Changing a minibinder against a Roadblock/LAMTOR2 domain-containing protein

The target, a Roadblock/LAMTOR2 domain-containing protein from Neisseriaceae: MFMNAQMIQLTLNELNASSEDILASALISNDGLPVVTALSADVDGDRVGGMTAALLSLGTRVTKELRCGNMNQVIVRGDEGYLLLLEANEEMVLVVTAKEDAKLGLILFQARSAIKNLWN

The starting binder, 77 residues long: MTKEQLLAQADRRRPRVKARVKDILDSGLSPEEKKKKLKRVLEVVELARQAYGKDDAEVLKKYNELVEYVEREIERL

The site on the target combined nonpolar residues (Ala5, Ile8, Leu33, Pro34, Val35 and Met92) with acidic ones (Asp31, Asp46, Glu90 and Glu91). The binder's first helix presented a row of arginines, while its second supplied most of the nonpolar packing. All structures and outcomes here came from a structural model and remain plausible but untested predictions.

Each step changed the parent sequence, meaning the best binder so far. Changed residues always belong to the binder, and their contact partners to the target.

Step 1. The changes were p.Arg20Glu/p.Lys37Glu/p.Leu47Gln/p.Gln50Tyr. Arg20 and Lys37 had formed salt bridges with target Glu91 and Glu90, Leu47 had rested against Asn4, Ala5, Ile8 and Val35, and Gln50 against Asn4 and Ala5. Predicted binding was greatly reduced, and the model found no reliable pose. Placing acids opposite acids probably caused repulsion, and a polar residue at 47 may have added to the cost.

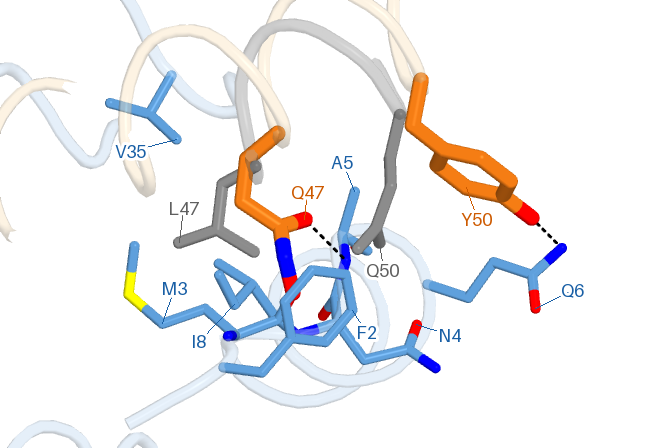
Binder changes p.Leu47Gln/p.Gln50Tyr, with old side chains gray, new ones orange and target residues, including Asn4, Ala5, Ile8 and Val35, blue. Each close-up shows one of several predicted models, with close polar atoms joined by dashes; the description keeps to bonds found in a majority of the models.

Step 2. In p.Arg16Asn/p.Arg40Pro, two arginines were replaced. Arg16 had touched target Asp31 and Leu33, hydrogen-bonding to the Asp31 backbone, while Arg40 had only grazed Asn89 to Glu91. Predicted binding improved, and this became the parent sequence. Asn16 hydrogen-bonded to Asp31, and Pro40 lay against Glu91. Binder Arg12, Arg13 and Arg20 gained contacts with target Leu33, Ser29 and Glu91, respectively. The first helix may have settled more closely, though neither change was tested alone.

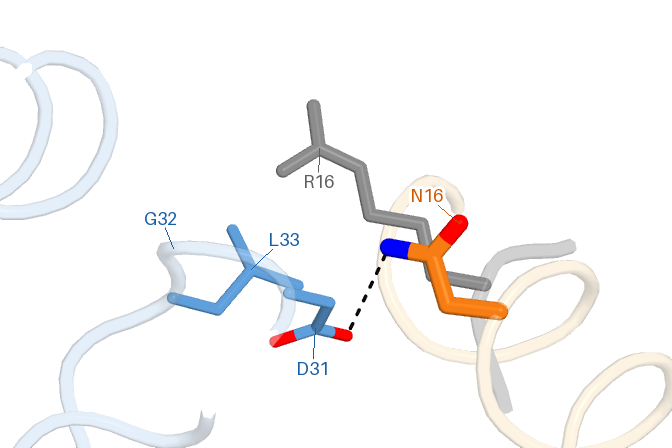
The change p.Arg16Asn beside target Asp31, Gly32 and Leu33.

Step 3. Next came p.Asn16Met/p.Arg20Lys/p.Val41Phe/p.Val44Leu. Asn16 had bonded to target Asp31, Arg20 and Val41 had met Glu91, and Val44 had covered Ser29 and Met92. The set was predicted to destabilize the complex severely. Met16 moved to Leu33, Lys20 paired with Asp31 instead of Glu91, Phe41 scarcely reached the target, and Leu44 kept only Met92. Binder Lys37 also lost its salt bridge, suggesting displacement from the two target glutamates.

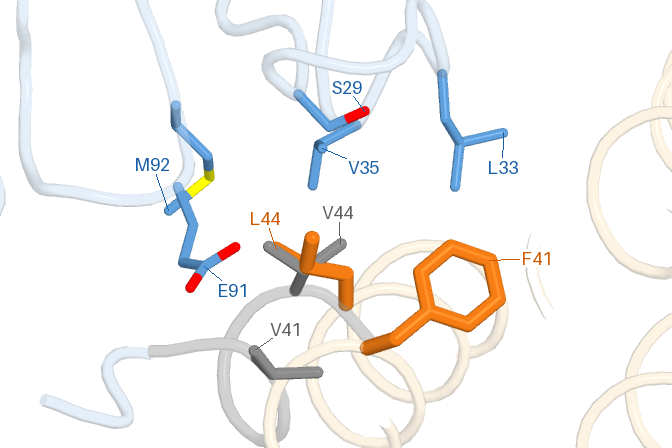
The changes p.Val44Leu/p.Val41Phe with target Ser29, Leu33, Glu91 and Met92.

Step 4. This step made p.Arg13Asn/p.Arg20Gln/p.Val44Leu/p.Leu47Met. Arg13 had hydrogen-bonded to target Ser29 and the Pro34 backbone, Arg20 had paired with Glu91, and Val44 and Leu47 had shared Met92. By the model, the variant was far less likely to bind. No dependable pose emerged, perhaps because two positive charges had been withdrawn from an acidic site.

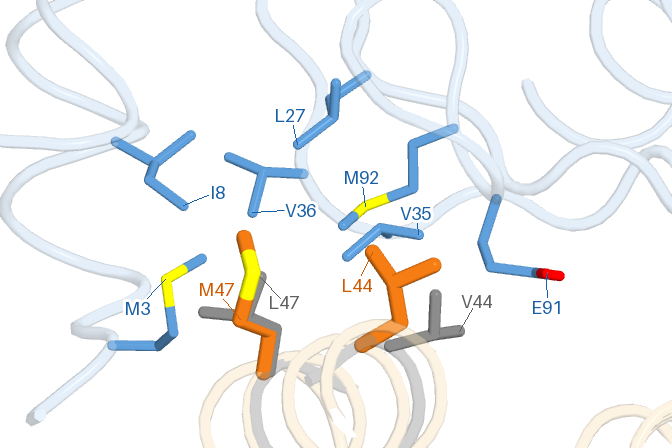
The changes p.Leu47Met/p.Val44Leu, overlaid on the parent's pose, near target Ile8, Val35 and Met92.

Step 5. The changes p.Asn16Ile/p.Pro40Arg/p.Val41Leu/p.Glu43Met altered contacts with target Asp31 (from Asn16), Glu91 (from Pro40 and Val41) and Met1 (from Glu43). Predicted binding fell sharply. Arg40 formed a salt bridge with Glu90 and Met43 touched Met3, but Ile16 shifted to Leu33 and Leu41 had no lasting partner. The new contacts apparently could not offset the losses, including a hydrogen bond that isoleucine's side chain cannot make.

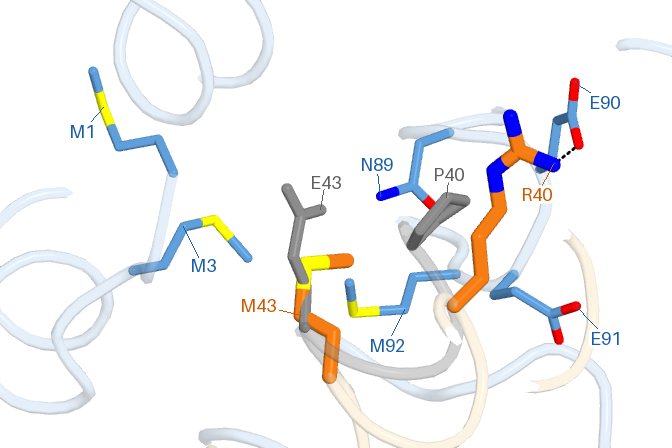
The changes p.Glu43Met/p.Pro40Arg with target Met1, Met3, Glu90 and Glu91.

Step 6. In p.Arg20Glu/p.Ala48Tyr, the partner of target Glu91 was changed along with an alanine that just brushed Val35. The pair was predicted to destabilize the complex greatly, and the binder could not be placed with confidence. Repulsion between binder Glu20 and target Glu91 was a likely cause, as was crowding by the tyrosine.

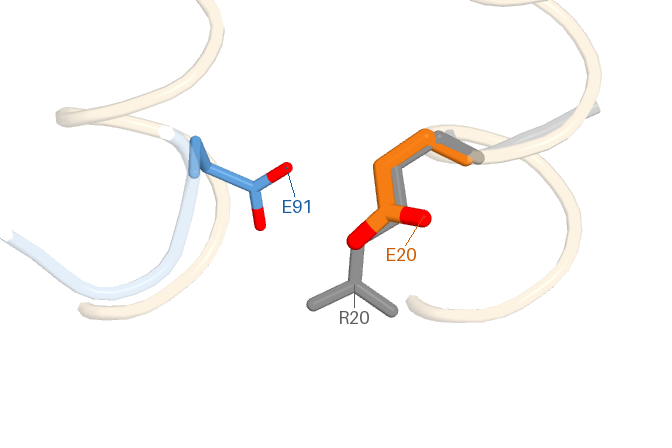
The change p.Arg20Glu, overlaid on the parent's pose, opposite target Glu91.

Step 7. The next set was p.Gln9Glu/p.Arg20Asn/p.Glu43Tyr/p.Leu47Asn. Gln9 had lain near target Asp46, Arg20 had paired with Glu91, Glu43 had touched Met1, and Leu47 had covered the patch around Ile8. Predicted binding was much reduced, with no trustworthy pose. Removing a salt bridge and putting an amide on nonpolar surface plausibly both contributed.

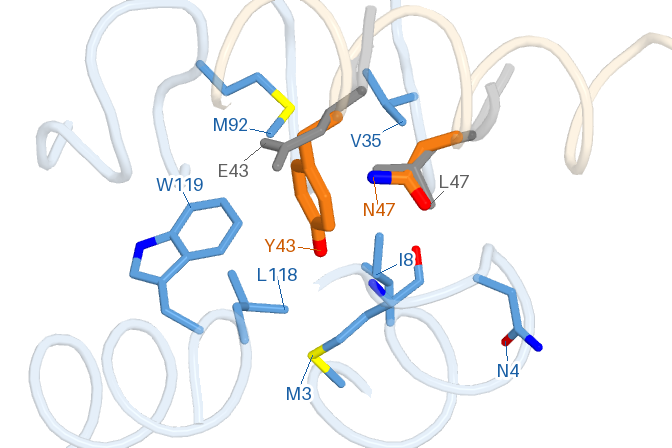
The changes p.Leu47Asn/p.Glu43Tyr among target Met3, Ile8, Val35 and Met92.

Step 8. With p.Arg13His/p.Arg20His/p.Glu43Leu/p.Leu47Tyr, histidines replaced the arginines that reached target Ser29, Pro34 and Glu91, and the residues on Met1 and the Ile8 patch changed too. The model made this variant far less likely to bind. His13 turned to Asp31, His20 kept only a hydrogen bond to Glu91, Leu43 touched Phe2, and Tyr47 spread toward Phe2 and Met3. Histidine, shorter and mostly neutral, probably substituted poorly for arginine.

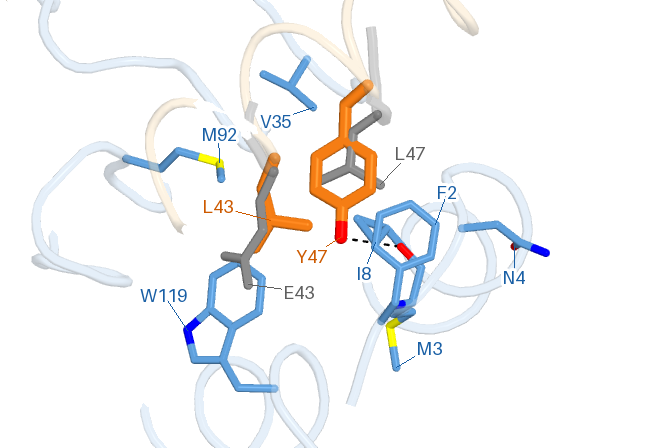
The changes p.Leu47Tyr/p.Glu43Leu with target Phe2, Met3, Ile8 and Met92.

Step 9. The changes were p.Gln9Ser/p.Pro40Arg/p.Gln50Glu/p.Val67Ala. Gln9 had made only glancing contacts, Pro40 had touched target Glu91, Gln50 had met Asn4 and Ala5, and Val67, in the third helix, had no steady partner. Predicted binding dropped steeply. Yet Glu50 kept the glutamine's contacts and Arg40 paired with Glu90. Some packing on target Leu33 and Met1 disappeared, but the contacts did not readily explain so large an effect.

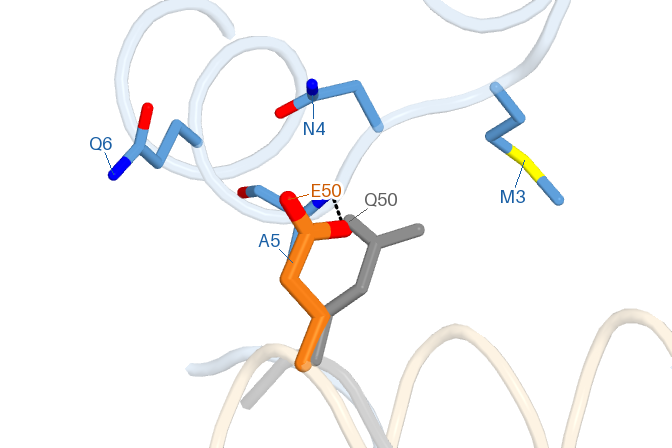
The change p.Gln50Glu beside target Asn4, Ala5 and Gln6.

Step 10. In p.Arg13Met/p.Glu43Lys, the old arginine had engaged target Ser29, Leu33 and Pro34, and the glutamate Met1. The changes were predicted to destabilize the complex strongly. Met13 retained only Leu33, while Lys43 reached Met92 and the Met3 backbone. The loss of hydrogen bonds from position 13, and from binder Gln50 to target Ala5, may have outweighed those gains.

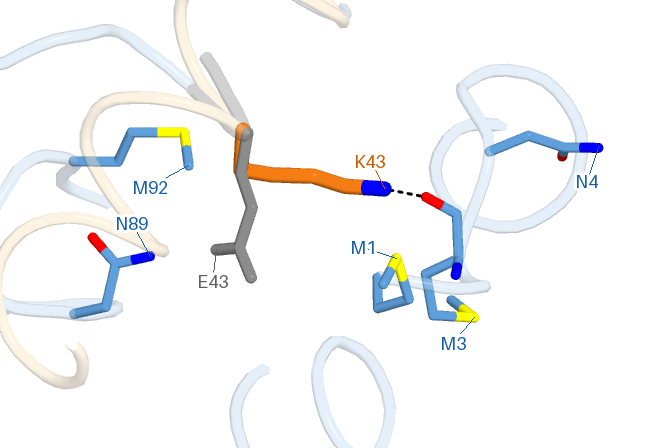
The change p.Glu43Lys near target Met1, Met3 and Met92.

Step 11. This step introduced p.Gln9His/p.Arg12Ala/p.Val44Ile/p.Tyr52Phe. Gln9 had grazed target Asp46, Arg12 had formed a salt bridge with it, Val44 had touched Ser29 and Met92, and Tyr52 had hydrogen-bonded to the Pro34 and Val35 backbone. Predicted binding was greatly reduced. All four new residues packed on the target, and His9 bonded to Asp46, but the salt bridge and the tyrosine's hydrogen bonds were gone. Packing seemed unable to replace them.

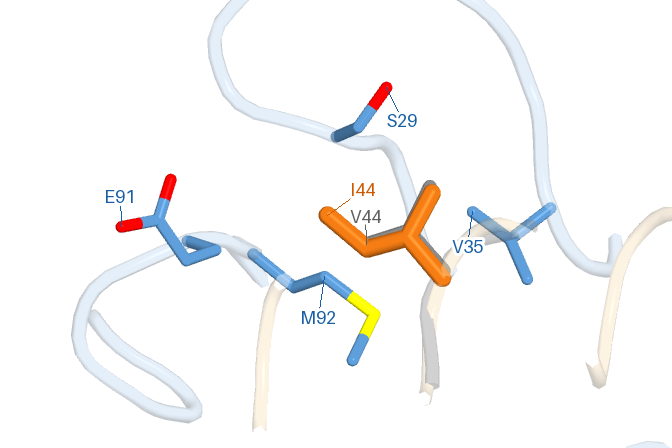
The change p.Val44Ile with target Ser29, Val35, Glu91 and Met92.

Step 12. The pair p.Arg13Phe/p.Lys39Leu replaced the arginine bonded to target Ser29 and Pro34, and a lysine that hardly reached Met1. By the model, binding became less likely. Phe13 lay against Asp31 and Leu33, and Leu39 made no persistent contact. As with methionine, a nonpolar residue at 13 probably fell short for lack of hydrogen-bond donors.

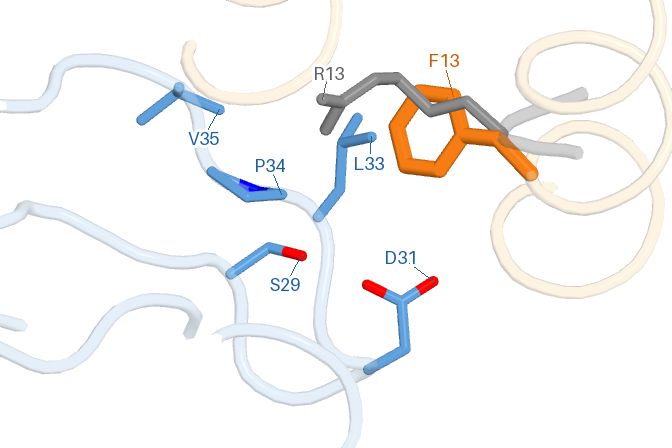
The change p.Arg13Phe beside target Ser29, Asp31, Leu33 and Pro34.

Step 13. Next were p.Pro40Arg/p.Glu43Asp, at residues that had touched target Glu91 and Met1. Predicted binding was essentially unchanged, and the parent sequence was retained. Arg40 only skimmed Asn89 to Glu91, and Asp43 touched Met3. Proline therefore seemed dispensable, hinting that Asn16 had mattered more in step 2.

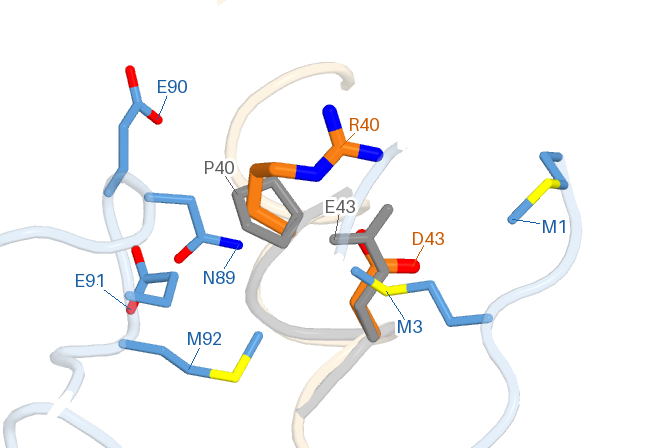
The changes p.Glu43Asp/p.Pro40Arg near target Met1, Met3, Glu90 and Glu91.

Step 14. The changes p.Asn16Lys/p.Glu43Ser replaced the partners of target Asp31 and Met1. They were predicted to destabilize the complex. Ser43 merely brushed Met92, while Lys16 touched Leu33 and bonded to the Asp31 backbone, much like the original arginine. Binder Arg12 and Arg13 lost the contacts gained in step 2, as in steps 3 and 5, suggesting that asparagine at 16 helped seat its neighbors.

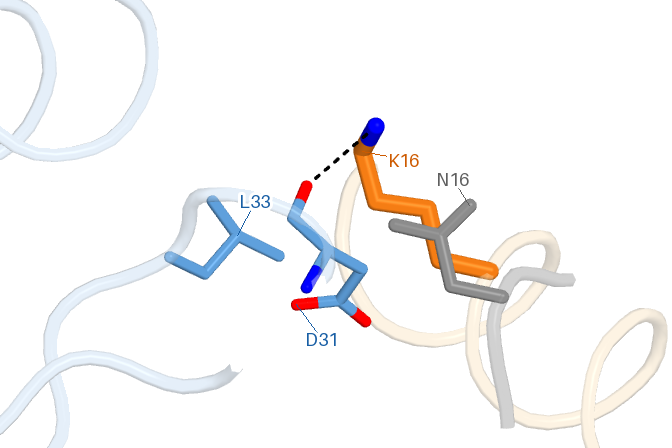
The change p.Asn16Lys with target Asp31 and Leu33.

Step 15. In p.Gln9Phe/p.Arg13Glu/p.Arg20Thr/p.Tyr52Phe, Gln9 had been marginal, whereas Arg13, Arg20 and Tyr52 had made polar contacts with target Ser29, Glu91 and the backbone around Pro34. Predicted binding fell heavily, and the model settled on no convincing pose. Stripping those contacts while adding negative charge probably suited the acidic site badly.

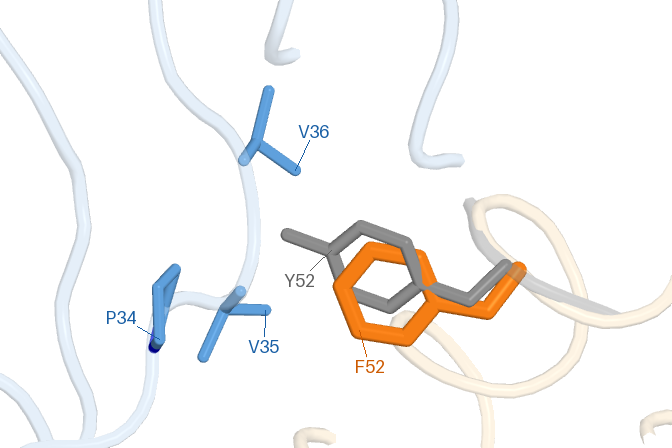
The change p.Tyr52Phe, overlaid on the parent's pose, beside target Pro34, Val35 and Val36.

Step 16. The changes were p.Gln9Arg/p.Leu47Ile/p.Ala51Thr/p.Asp55Asn. Gln9 had grazed target Leu33, Pro34 and Asp46, Leu47 had covered the Ile8 patch, Ala51 had brushed Ala5 and Val35, and Asp55, in a loop, had no steady partner. The set was predicted to stabilize the complex and gave the new parent sequence. Arg9 packed against Pro34 and formed a salt bridge with Asp46, Ile47 kept Ala5, Ile8 and Val35, and Thr51 hydrogen-bonded to the Val35 backbone. Asn55 remained unengaged. Giving marginal positions polar partners likely helped, although no single change was isolated.

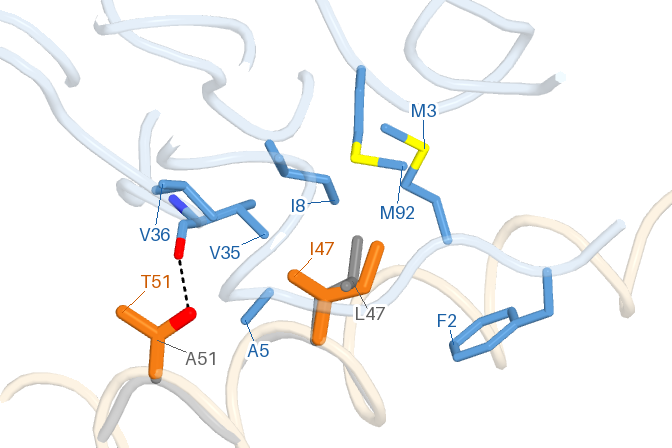
The changes p.Leu47Ile/p.Ala51Thr among target Ala5, Ile8, Val35 and Met92.

Step 17. With p.Ala48Ser/p.Glu75Ala, one residue had lightly touched target Val35 and the other, in the third helix, had no regular contact. Predicted binding stayed about the same, so the parent sequence stood. Ser48 only grazed Pro34 and Val35, and Ala75 found no partner. A small side chain apparently fitted at 48.

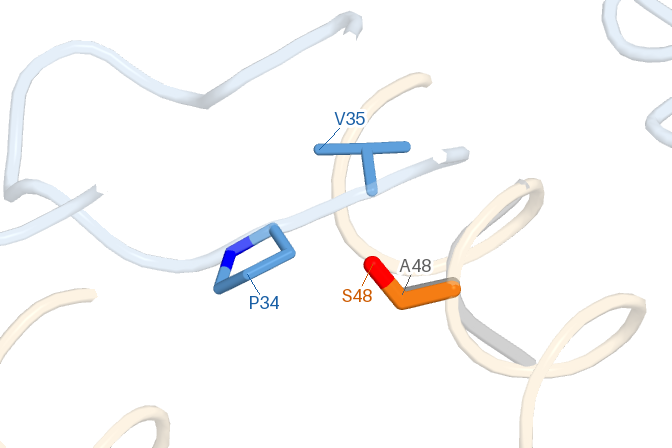
The change p.Ala48Ser near target Pro34 and Val35.

Step 18. The pair p.Lys37Tyr/p.Gln50Thr changed the lysine paired with target Glu90 and the glutamine that touched Asn4 and bonded to the Ala5 backbone. Predicted binding was reduced, and the changes were not kept. Tyr37 still touched Glu90 and Thr50 still touched Ala5, but the salt bridge and hydrogen bond were absent, which probably explained the decline.

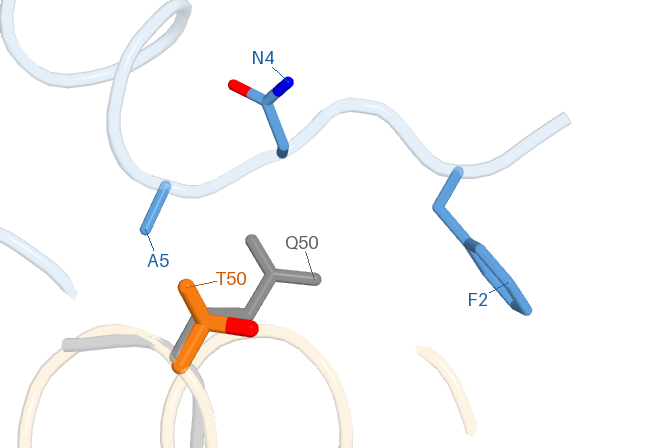
The change p.Gln50Thr with target Phe2, Asn4 and Ala5.

The best design came from step 16 and carried p.Gln9Arg/p.Arg16Asn/p.Arg40Pro/p.Leu47Ile/p.Ala51Thr/p.Asp55Asn. Its interface was modelled with confidence, and its predicted binding was greatly improved over the start.

Its sequence was: MTKEQLLARADRRRPNVKARVKDILDSGLSPEEKKKKLKPVLEVVEIARQTYGKNDAEVLKKYNELVEYVEREIERL

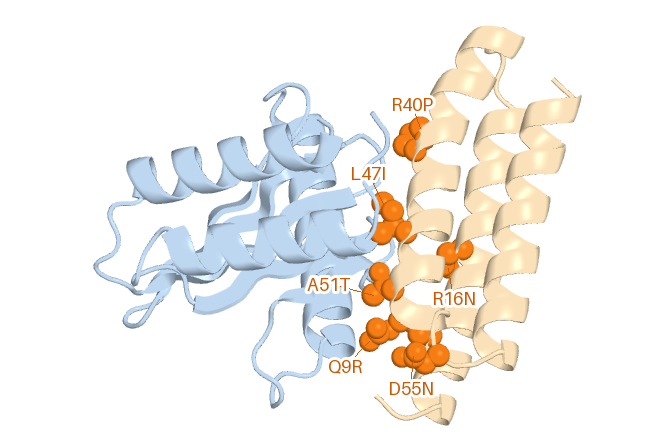
The whole final complex, with the target pale blue, the binder pale orange and side chains that differ from the start as orange spheres.

On the binder's first helix, the predictions favored positive charge and hydrogen-bond donors: Arg9 and Arg12 at target Asp46, Arg13 at Ser29 and the Pro34 backbone, and Arg20 at Glu91. At position 16 they favored a short, neutral asparagine facing target Asp31.

On the second helix, they favored Lys37 opposite target Glu90, compact valines at 41 and 44, and isoleucine or leucine at 47 over target Ala5, Ile8 and Val35. Binder Gln50, Thr51 and Tyr52 bordered this patch with hydrogen bonds to the target backbone. Positions 40 and 43 tolerated some variation, and 48 accepted alanine or serine.

The predictions disfavored acids facing the target's acids, replacement of binder Arg13 or Arg20, extra bulk at 41, 44 or 48, and trading established polar contacts for packing alone. Because every step combined several changes, these preferences for individual positions remained inferences.